Designing a minibinder for an excisionase-family protein

Target, a DNA binding domain protein of the excisionase family from Nakamurella: MEAIEAPATTITAKEDTSPKLLLRIEEAAEQLGIGRSLMYRLVLSGAIESVRLGRLRRIPAECLGEHVRRLRDEARSTQVK

Starting binder, 85 residues: SPPNLFAIFLEDKDGDTEEYNSRDDLTSADEVVSEIKSGKYKRATIIVGDGEGSVKIFDIPDNLEEVIEKVREAIEKAKEALEQQ

Here is the predicted structure of the unmutated complex.
Amino acid sequence: MEAIEAPATTITAKEDTSPKLLLRIEEAAEQLGIGRSLMYRLVLSGAIESVRLGRLRRIPAECLGEHVRRLRDEARSTQVK
Amino acid sequence: SPPNLFAIFLEDKDGDTEEYNSRDDLTSADEVVSEIKSGKYKRATIIVGDGEGSVKIFDIPDNLEEVIEKVREAIEKAKEALEQQ
Repeated sequence: MEAIEAPATTITAKEDTSPKLLLRIEEAAEQLGIGRSLMYRLVLSGAIESVRLGRLRRIPAECLGEHVRRLRDEARSTQVK
Repeated sequence: SPPNLFAIFLEDKDGDTEEYNSRDDLTSADEVVSEIKSGKYKRATIIVGDGEGSVKIFDIPDNLEEVIEKVREAIEKAKEALEQQ
């Protein structure tokens, strides 16, 4: 039995506007638009803040925006402006 | 705090992941292997080193034996590194 994914498009079928305070690593990677491997590296290196709940690792949603802001600031500060 | 020598994430069929990290008080490779064999998980991510090491992602059960081998290797290397401290 093969797994049948939506063949042409995987789209978030619903818009959930309720703020999710703690994201799974996979969810955080999707929101940042990066692959799982890079996300795991960012979390384990501490470049993105995360918390542990027992064996669960979660990323506070606000930390994603903070990370993006830091990346933008770093990119701007290394350019001649 | 000490650097991470490995991290193993086991993703269950609901998408939740459980983390086994060298910085935790990890009991044994056999415990992690037992969890991998349980059938609860669809994917394993094995990370050796912080950010500079390898990240390998495996679908389970298709790669069961390779996942077990990599988990044992990661934990054994971490034990050797800690004993050299």

On the target, the site takes in Ile25, Glu26, Arg36, Ser37, Tyr40, Arg41 and Leu44 in helices, Arg52, Leu56, Arg57 and Arg58 in strands, and Arg24 and Arg55 in loops. All structures and binding effects here are computed, not measured. Each candidate edits the parent, meaning the best binder so far, and is compared with it.

1. Q: Is predicted binding worse or better with F9D and E18M?

A: Worse. Phe9, in the binder's first strand, rests against target Ile25 and Tyr40, while binder Glu18, in the second, only grazes target Arg55 and Leu56. The candidate cannot be placed reliably on the target. Putting a charge on a hydrophobic patch is a plausible cause.

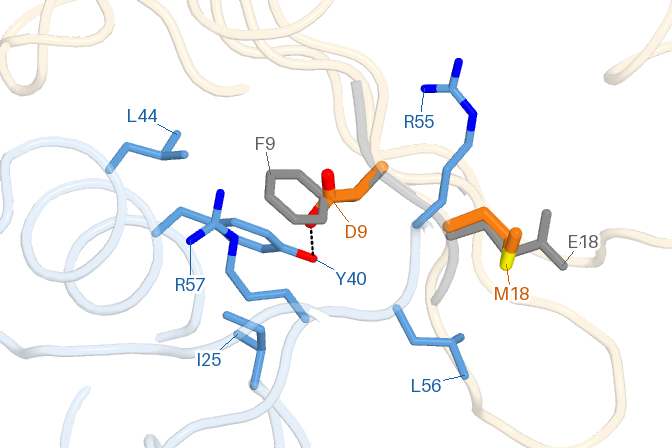
F9D and E18M near target Ile25, Tyr40, Arg55 and Leu56, with old side chains gray, new ones orange and target residues blue. These views use one predicted model apiece and draw its polar contacts as dashes; only those that persist from model to model count as bonds in the text.

2. Q: Are D16F and E18M expected to increase affinity?

A: No, a decrease is expected, and the binder's placement is again uncertain. Its second-strand Asp16 forms a salt bridge with target Arg58, which phenylalanine cannot replace. Both candidates so far share E18M, so methionine could also be responsible.

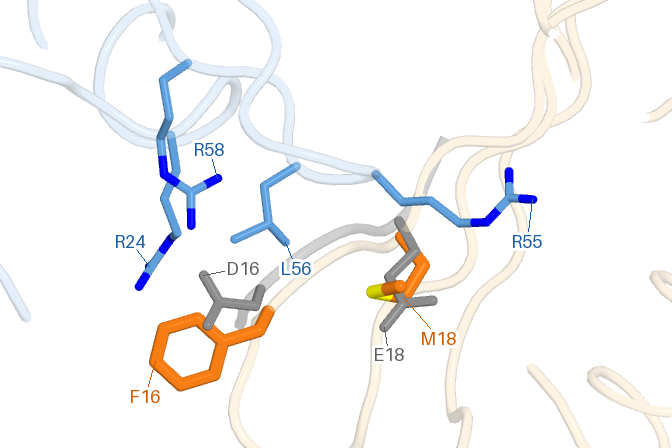
D16F and E18M near target Arg24, Arg55, Leu56 and Arg58.

3. Q: If D16W and Y20E were made, would predicted binding suffer?

A: Yes, severely. The binder gives up the charge that pairs with target Arg58, along with Tyr20, a second-strand ring lying against target Arg55. No dependable complex emerges, which hints that a nearby arginine is not enough to make glutamate a good fit.

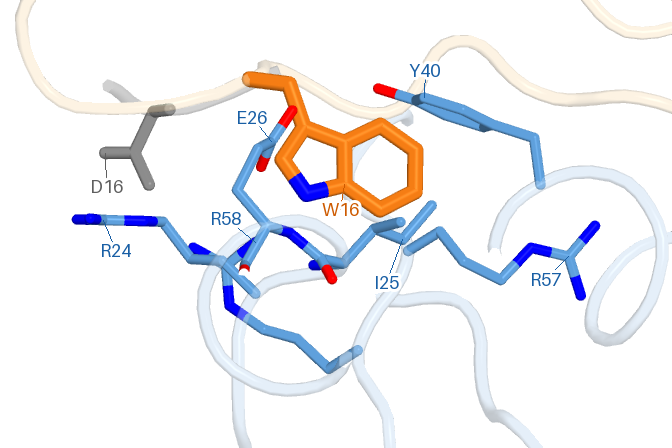
D16W laid onto the parent's pose, near target Arg24, Arg57 and Arg58.

4. Q: What is the computed verdict on E18D and E19N: help, hindrance or neither?

A: A major hindrance, with no trustworthy pose. Binder Glu19 forms salt bridges with target Arg52 and Arg57, and its backbone hydrogen-bonds to that of target Arg55. Neutral, shorter asparagine probably weakens this anchor, though shortening its neighbor may contribute.

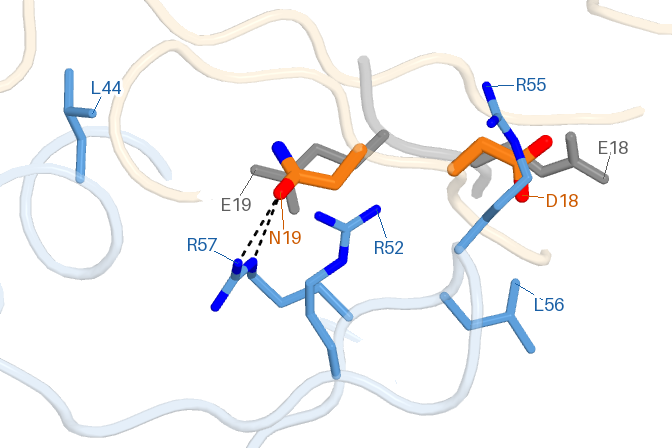
E19N and E18D near target Arg52, Arg55, Leu56 and Arg57.

5. Q: Would G15F and R43K be expected to raise or lower binding?

A: Lower it, most likely. Binder Gly15 starts the second strand and hydrogen-bonds through its backbone to target Arg24. In the binder's third strand, lysine keeps the positive charge that Arg43 holds near target Arg36. The pose is too uncertain to explain the loss, but phenylalanine may resist a backbone shape that glycine allows.

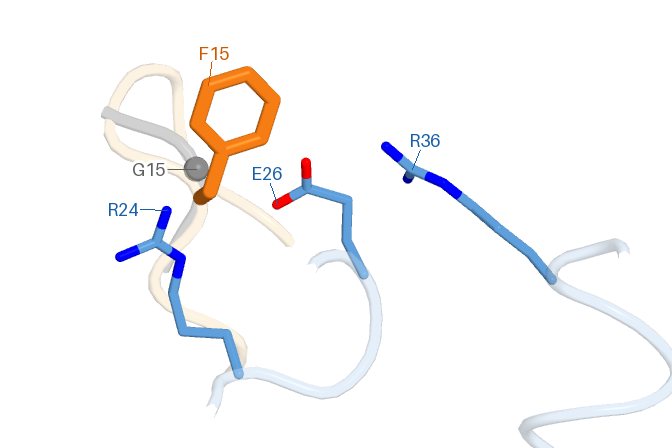
G15F near target Arg24, Glu26 and Arg36.

6. Q: Would a candidate with N4P and G51P be predicted to beat the parent?

A: Probably not; they come out about even. These binder loop positions lose their hydrogen bonds to target Leu44 and Arg41 respectively, while the new Pro51 touches target Ser45. Binder Asp25 gains salt bridges to target Arg52 and Arg55 as binder Glu19 loses its bridge to Arg52. The changes may cancel out.

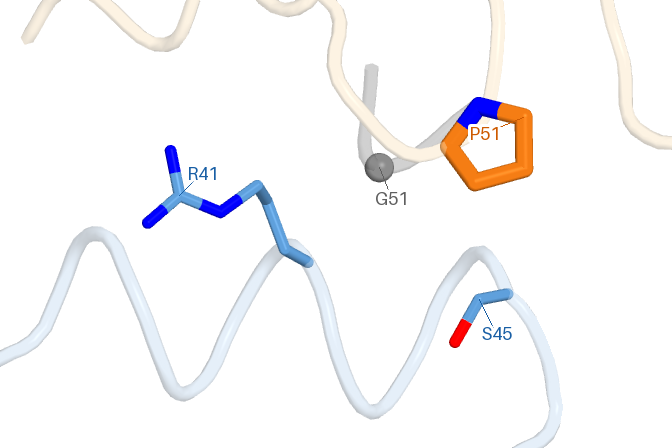
G51P near target Arg41 and Ser45.

7. Q: Is modelled binding worse or better with F9M and N21H?

A: Much worse, and no clear binding arrangement is found. Binder Asn21, in the second strand, only brushes target Arg52 and Arg57, so suspicion falls more on Phe9. Methionine is hydrophobic, but may lack the flat face that suits target Ile25 and Tyr40.

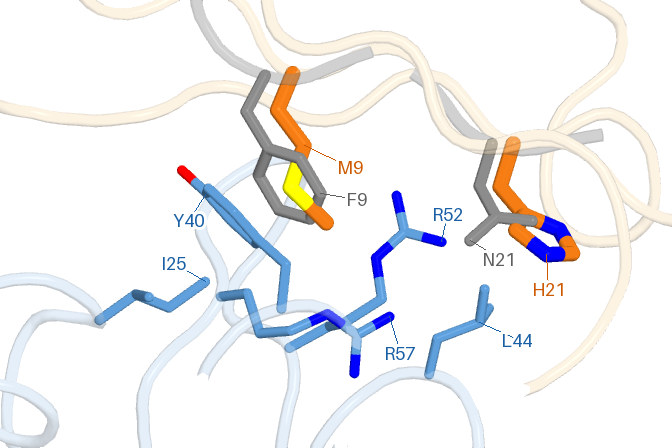
F9M and N21H near target Ile25, Tyr40, Arg52 and Arg57.

8. Q: Are F9P and E52I expected to increase affinity?

A: No, a drop is expected, with the pose unresolved. Binder Glu52 sits in a loop and scarcely reaches target Arg41. Proline at position 9 removes the ring from target Ile25 and Tyr40, and its missing amide hydrogen may also unsettle the binder's sheet.

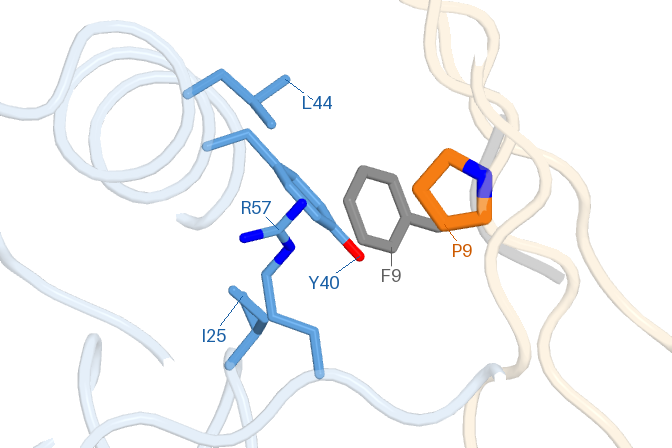
F9P near target Ile25, Tyr40 and Leu44.

9. Q: If E11V and D24Y were made, would predicted binding suffer?

A: No, it would improve greatly. Glu11, in the binder's first strand, pairs with target Arg36 but sits close to the like charge of target Glu26. Valine packs against Glu26 instead, and removing the repulsion plausibly outweighs the lost salt bridge. In a binder loop, Tyr24 replaces a salt bridge to target Arg52 with packing. Binder Asp16 also settles against target Arg24 and Leu56, and binder Thr17 against target Ile25. Neither edit can take sole credit, and both carry forward in the new parent.

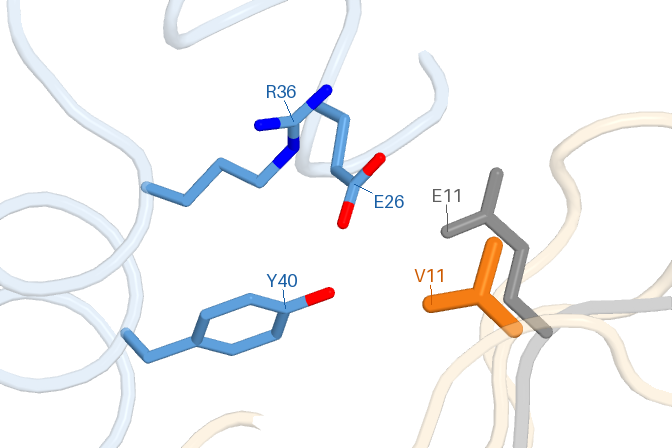
E11V near target Glu26, Arg36 and Tyr40.

10. Q: What is the computed verdict on D25E and K56E: help, hindrance or neither?

A: A hindrance. Binder loop position 25 bridges to target Arg52 and Arg55 with either acid, and position 56, in the fourth strand, makes no lasting contact before or after. Binder Thr17 loses its hydrogen bond and packing with target Tyr40, but the edited residues' own contacts do not explain the decline.

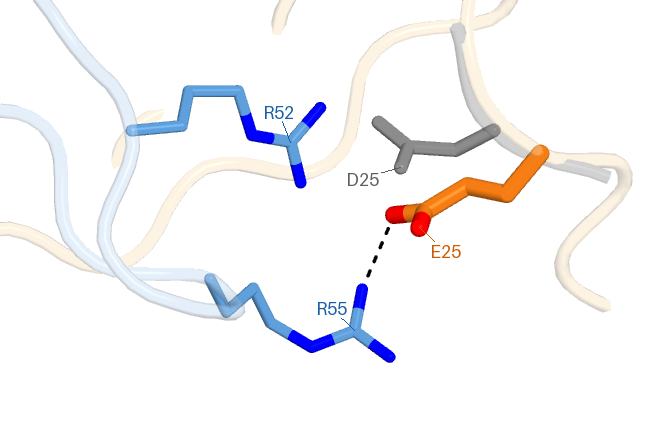
D25E near target Arg52 and Arg55.

11. Q: Would R43Q and T45N be expected to raise or lower binding?

A: Lower it sharply. In this parent, binder Arg43 forms a salt bridge with target Glu26 and leans on target Arg36 despite their like charges. Glutamine hydrogen-bonds to both instead. Along the same strand, Asn45 keeps threonine's contact with target Tyr40 and adds a hydrogen bond, while binder Thr17 stops packing there. The new hydrogen bonds seem a poor trade for charge pairing and close fit.

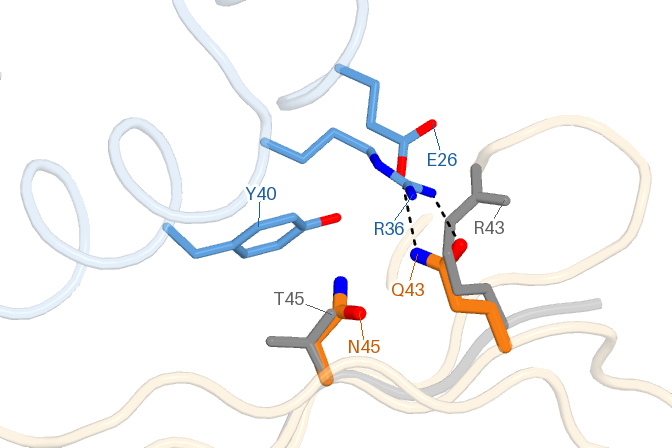
R43Q and T45N near target Glu26, Arg36 and Tyr40.

12. Q: Would a candidate with N4Y and Y24D be predicted to beat the parent?

A: Probably not; it falls short. Binder Tyr4 packs against target Leu44, which asparagine hardly reaches in this parent. But the restored Asp24 only skims target Arg52, without its original salt bridge, and binder Thr17 loses hold of target Ile25 and Tyr40. Tyr24 may help seat the binder, although N4Y clouds that reading.

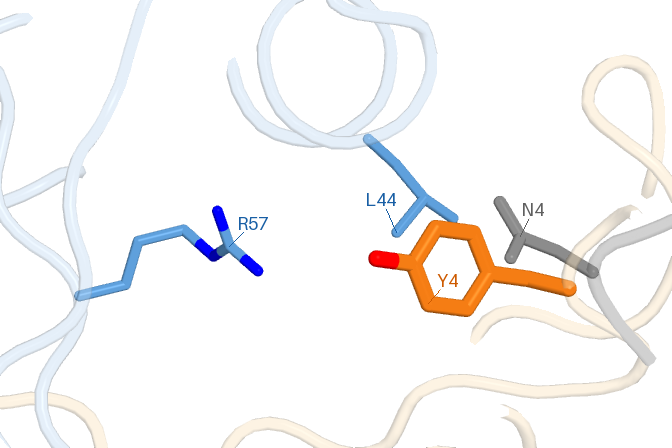
N4Y near target Leu44 and Arg57.

13. Q: Is predicted binding worse or better with F9K and I57V?

A: Far worse, with no credible pose. Lysine brings a charge to the patch formed by target Ile25 and Tyr40, and valine trims a fourth-strand binder residue that lies against target Arg36 and Ser37. Every replacement of Phe9 has now accompanied a loss, though always alongside another edit.

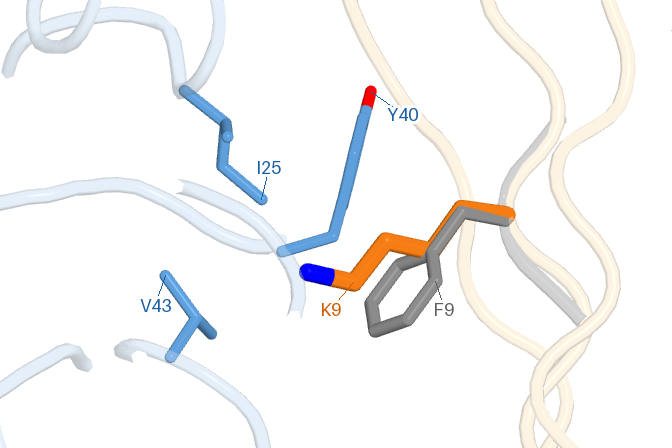
F9K laid onto the parent's pose, near target Ile25, Tyr40 and Val43.

14. Q: Are E18Y and Y20W expected to increase affinity?

A: Yes, an increase is expected. In the parent, binder Glu18 and Tyr20 both contact target Arg55. Tyr18 extends that packing to target Leu56, and Trp20 stays against Arg55. Broad rings suit arginine's flat, charged end, which may explain the gain. Glu31, in the binder's first helix, also picks up a salt bridge to Arg55, while binder Phe9 loses touch with target Ile25. Both edits pass into the new parent.

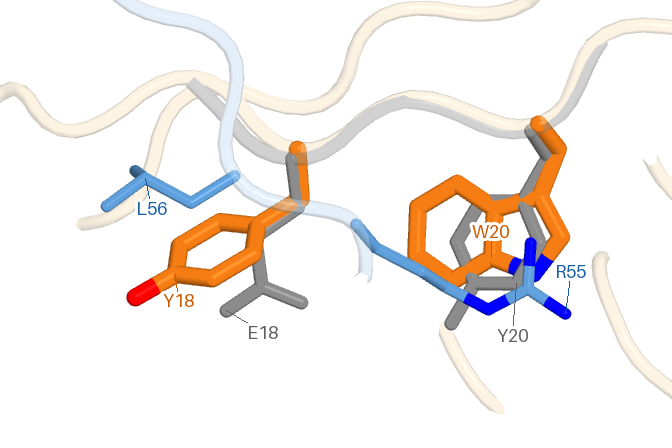
E18Y and Y20W near target Arg55 and Leu56.

15. Q: If D14L and D16L were made, would predicted binding suffer?

A: Yes, it would. Binder loop position 14 keeps its backbone hydrogen bond to target Arg24. Leu16 still packs against target Arg24 and Leu56, but forfeits aspartate's salt bridges to target Arg24 and Arg58. Together with the phenylalanine and tryptophan candidates, this suggests position 16 needs its charge.

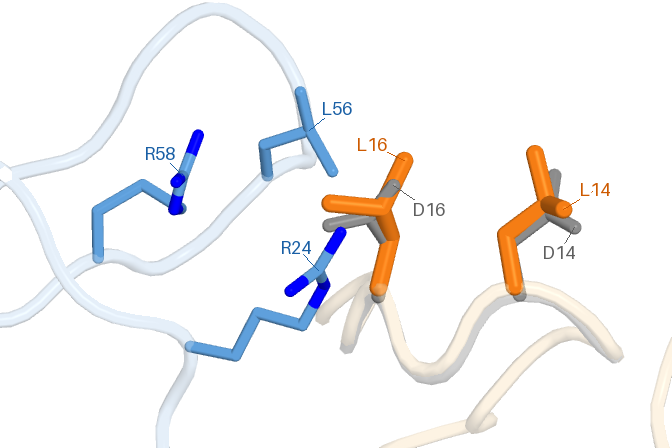
D16L and D14L near target Arg24, Leu56 and Arg58.

16. Q: On the current parent, what is the computed verdict on D25E and K56E?

A: Neither help nor hindrance, really. Binder position 25 again keeps its bridges to target Arg52 and Arg55, and position 56 stays clear of the target. This time binder Thr17 loses nothing, and binder Tyr24 regains contact with target Arg52. The difference from candidate 10 suggests that the pair's effect depends on its surroundings.

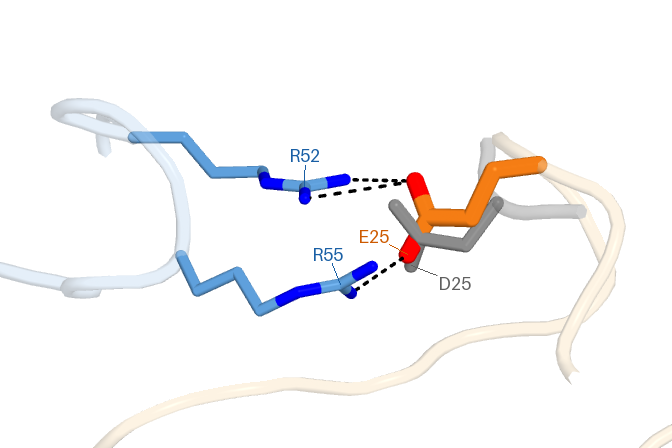
D25E beside target Arg52 and Arg55.

17. Q: Would W20D and V55L be expected to raise or lower binding?

A: Lower it a great deal. Binder Asp20 makes no stable contact where tryptophan covers target Arg55, echoing the candidate with Y20E. In the binder's fourth strand, Leu55 meets target Arg41, whereas valine meets target Ser37. Binder Ala7 also leaves target Leu44, and binder Glu19 loses a backbone hydrogen bond to target Arg55. A new salt bridge from binder Glu35 to that arginine apparently cannot compensate.

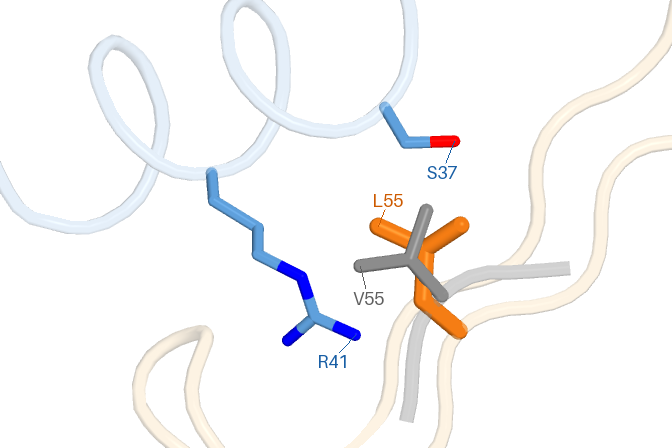
V55L near target Ser37 and Arg41.

18. Q: Would a candidate with P3M and G53P be predicted to beat the parent?

A: Probably not; they are roughly level. Binder loop position 3 has no persistent target contact with either residue. In another loop, Pro53 gains a backbone hydrogen bond to target Arg41, which glycine barely reaches, as binder Gly51 loses its own. The bond appears simply to move.

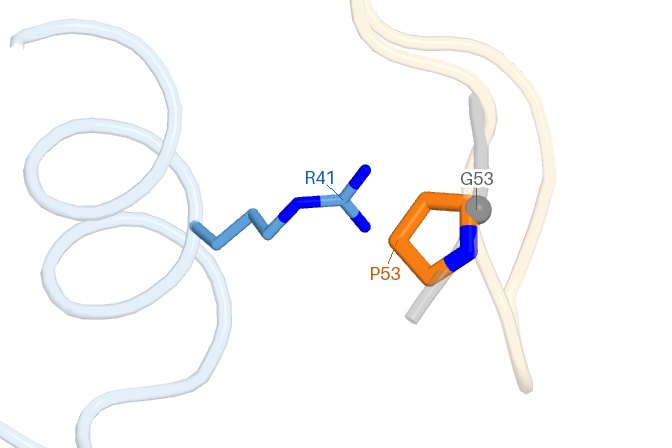
G53P near target Arg41.

19. Q: Is modelled binding worse or better with A7P and V11E?

A: Worse. Binder Pro7 touches target Leu44 as alanine does, though proline may strain the first strand. Glu11 restores both the bridge to target Arg36 and the like-charge encounter with target Glu26, and binder Arg43 loses its bridge to Glu26. This fits the repulsion inferred in candidate 9, without isolating it.

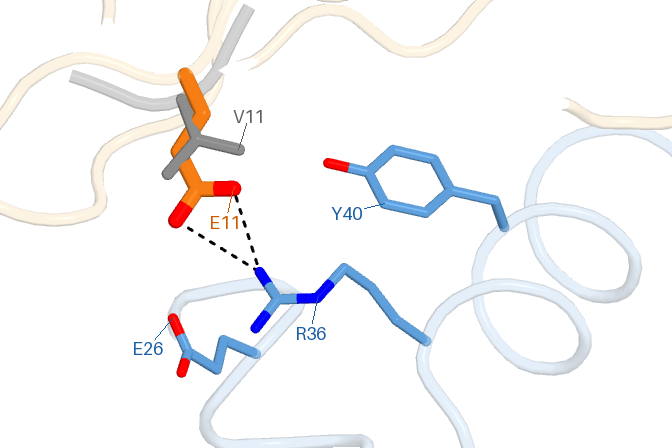
V11E near target Glu26, Arg36 and Tyr40.

The best design overall is candidate 14, carrying E11V, E18Y, Y20W and D24Y. Its interface is modelled with confidence, and it is predicted to bind far better than the starting binder.

Final sequence: SPPNLFAIFLVDKDGDTYEWNSRYDLTSADEVVSEIKSGKYKRATIIVGDGEGSVKIFDIPDNLEEVIEKVREAIEKAKEALEQQ

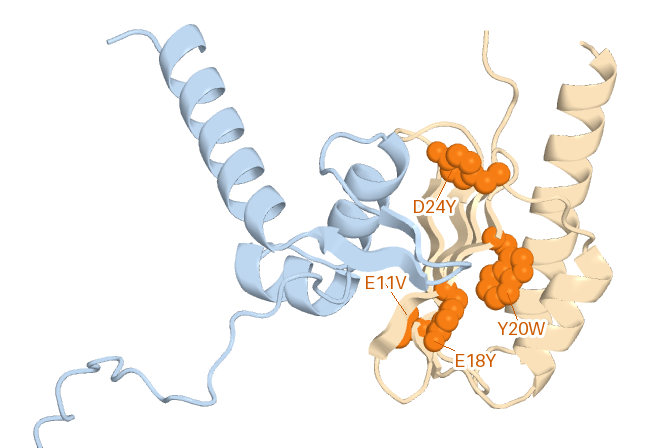
The final complex, with the target pale blue, the binder pale orange and side chains that differ from the start as orange spheres.

What does this target want from a binder? Since the edits come in pairs, single-position preferences are inferences. The predictions favor a second strand whose backbone pairs with target Arg55 and Arg57 through binder Glu19 and Thr17. They favor acids at binder position 16, facing target Arg24 and Arg58, and at positions 19 and 25, around target Arg52. Between them, aromatic rings at binder positions 18 and 20 suit target Arg55. Tyrosine at binder position 24 belongs to the favored design, though its contact with target Arg52 comes and goes.

On the helical side, the predictions favor binder Phe9, Thr17, Thr45 and Ile47 around target Tyr40, with Val55 and Ile57 against target Ser37. Near target Glu26, they prefer neutral valine at binder position 11 and arginine at 43. The changes to avoid are replacing binder Phe9, removing the charge from Asp16 or Glu19, and placing an acid at position 11 or 20. Even on this arginine-rich surface, the predictions favor negative charge only at particular positions.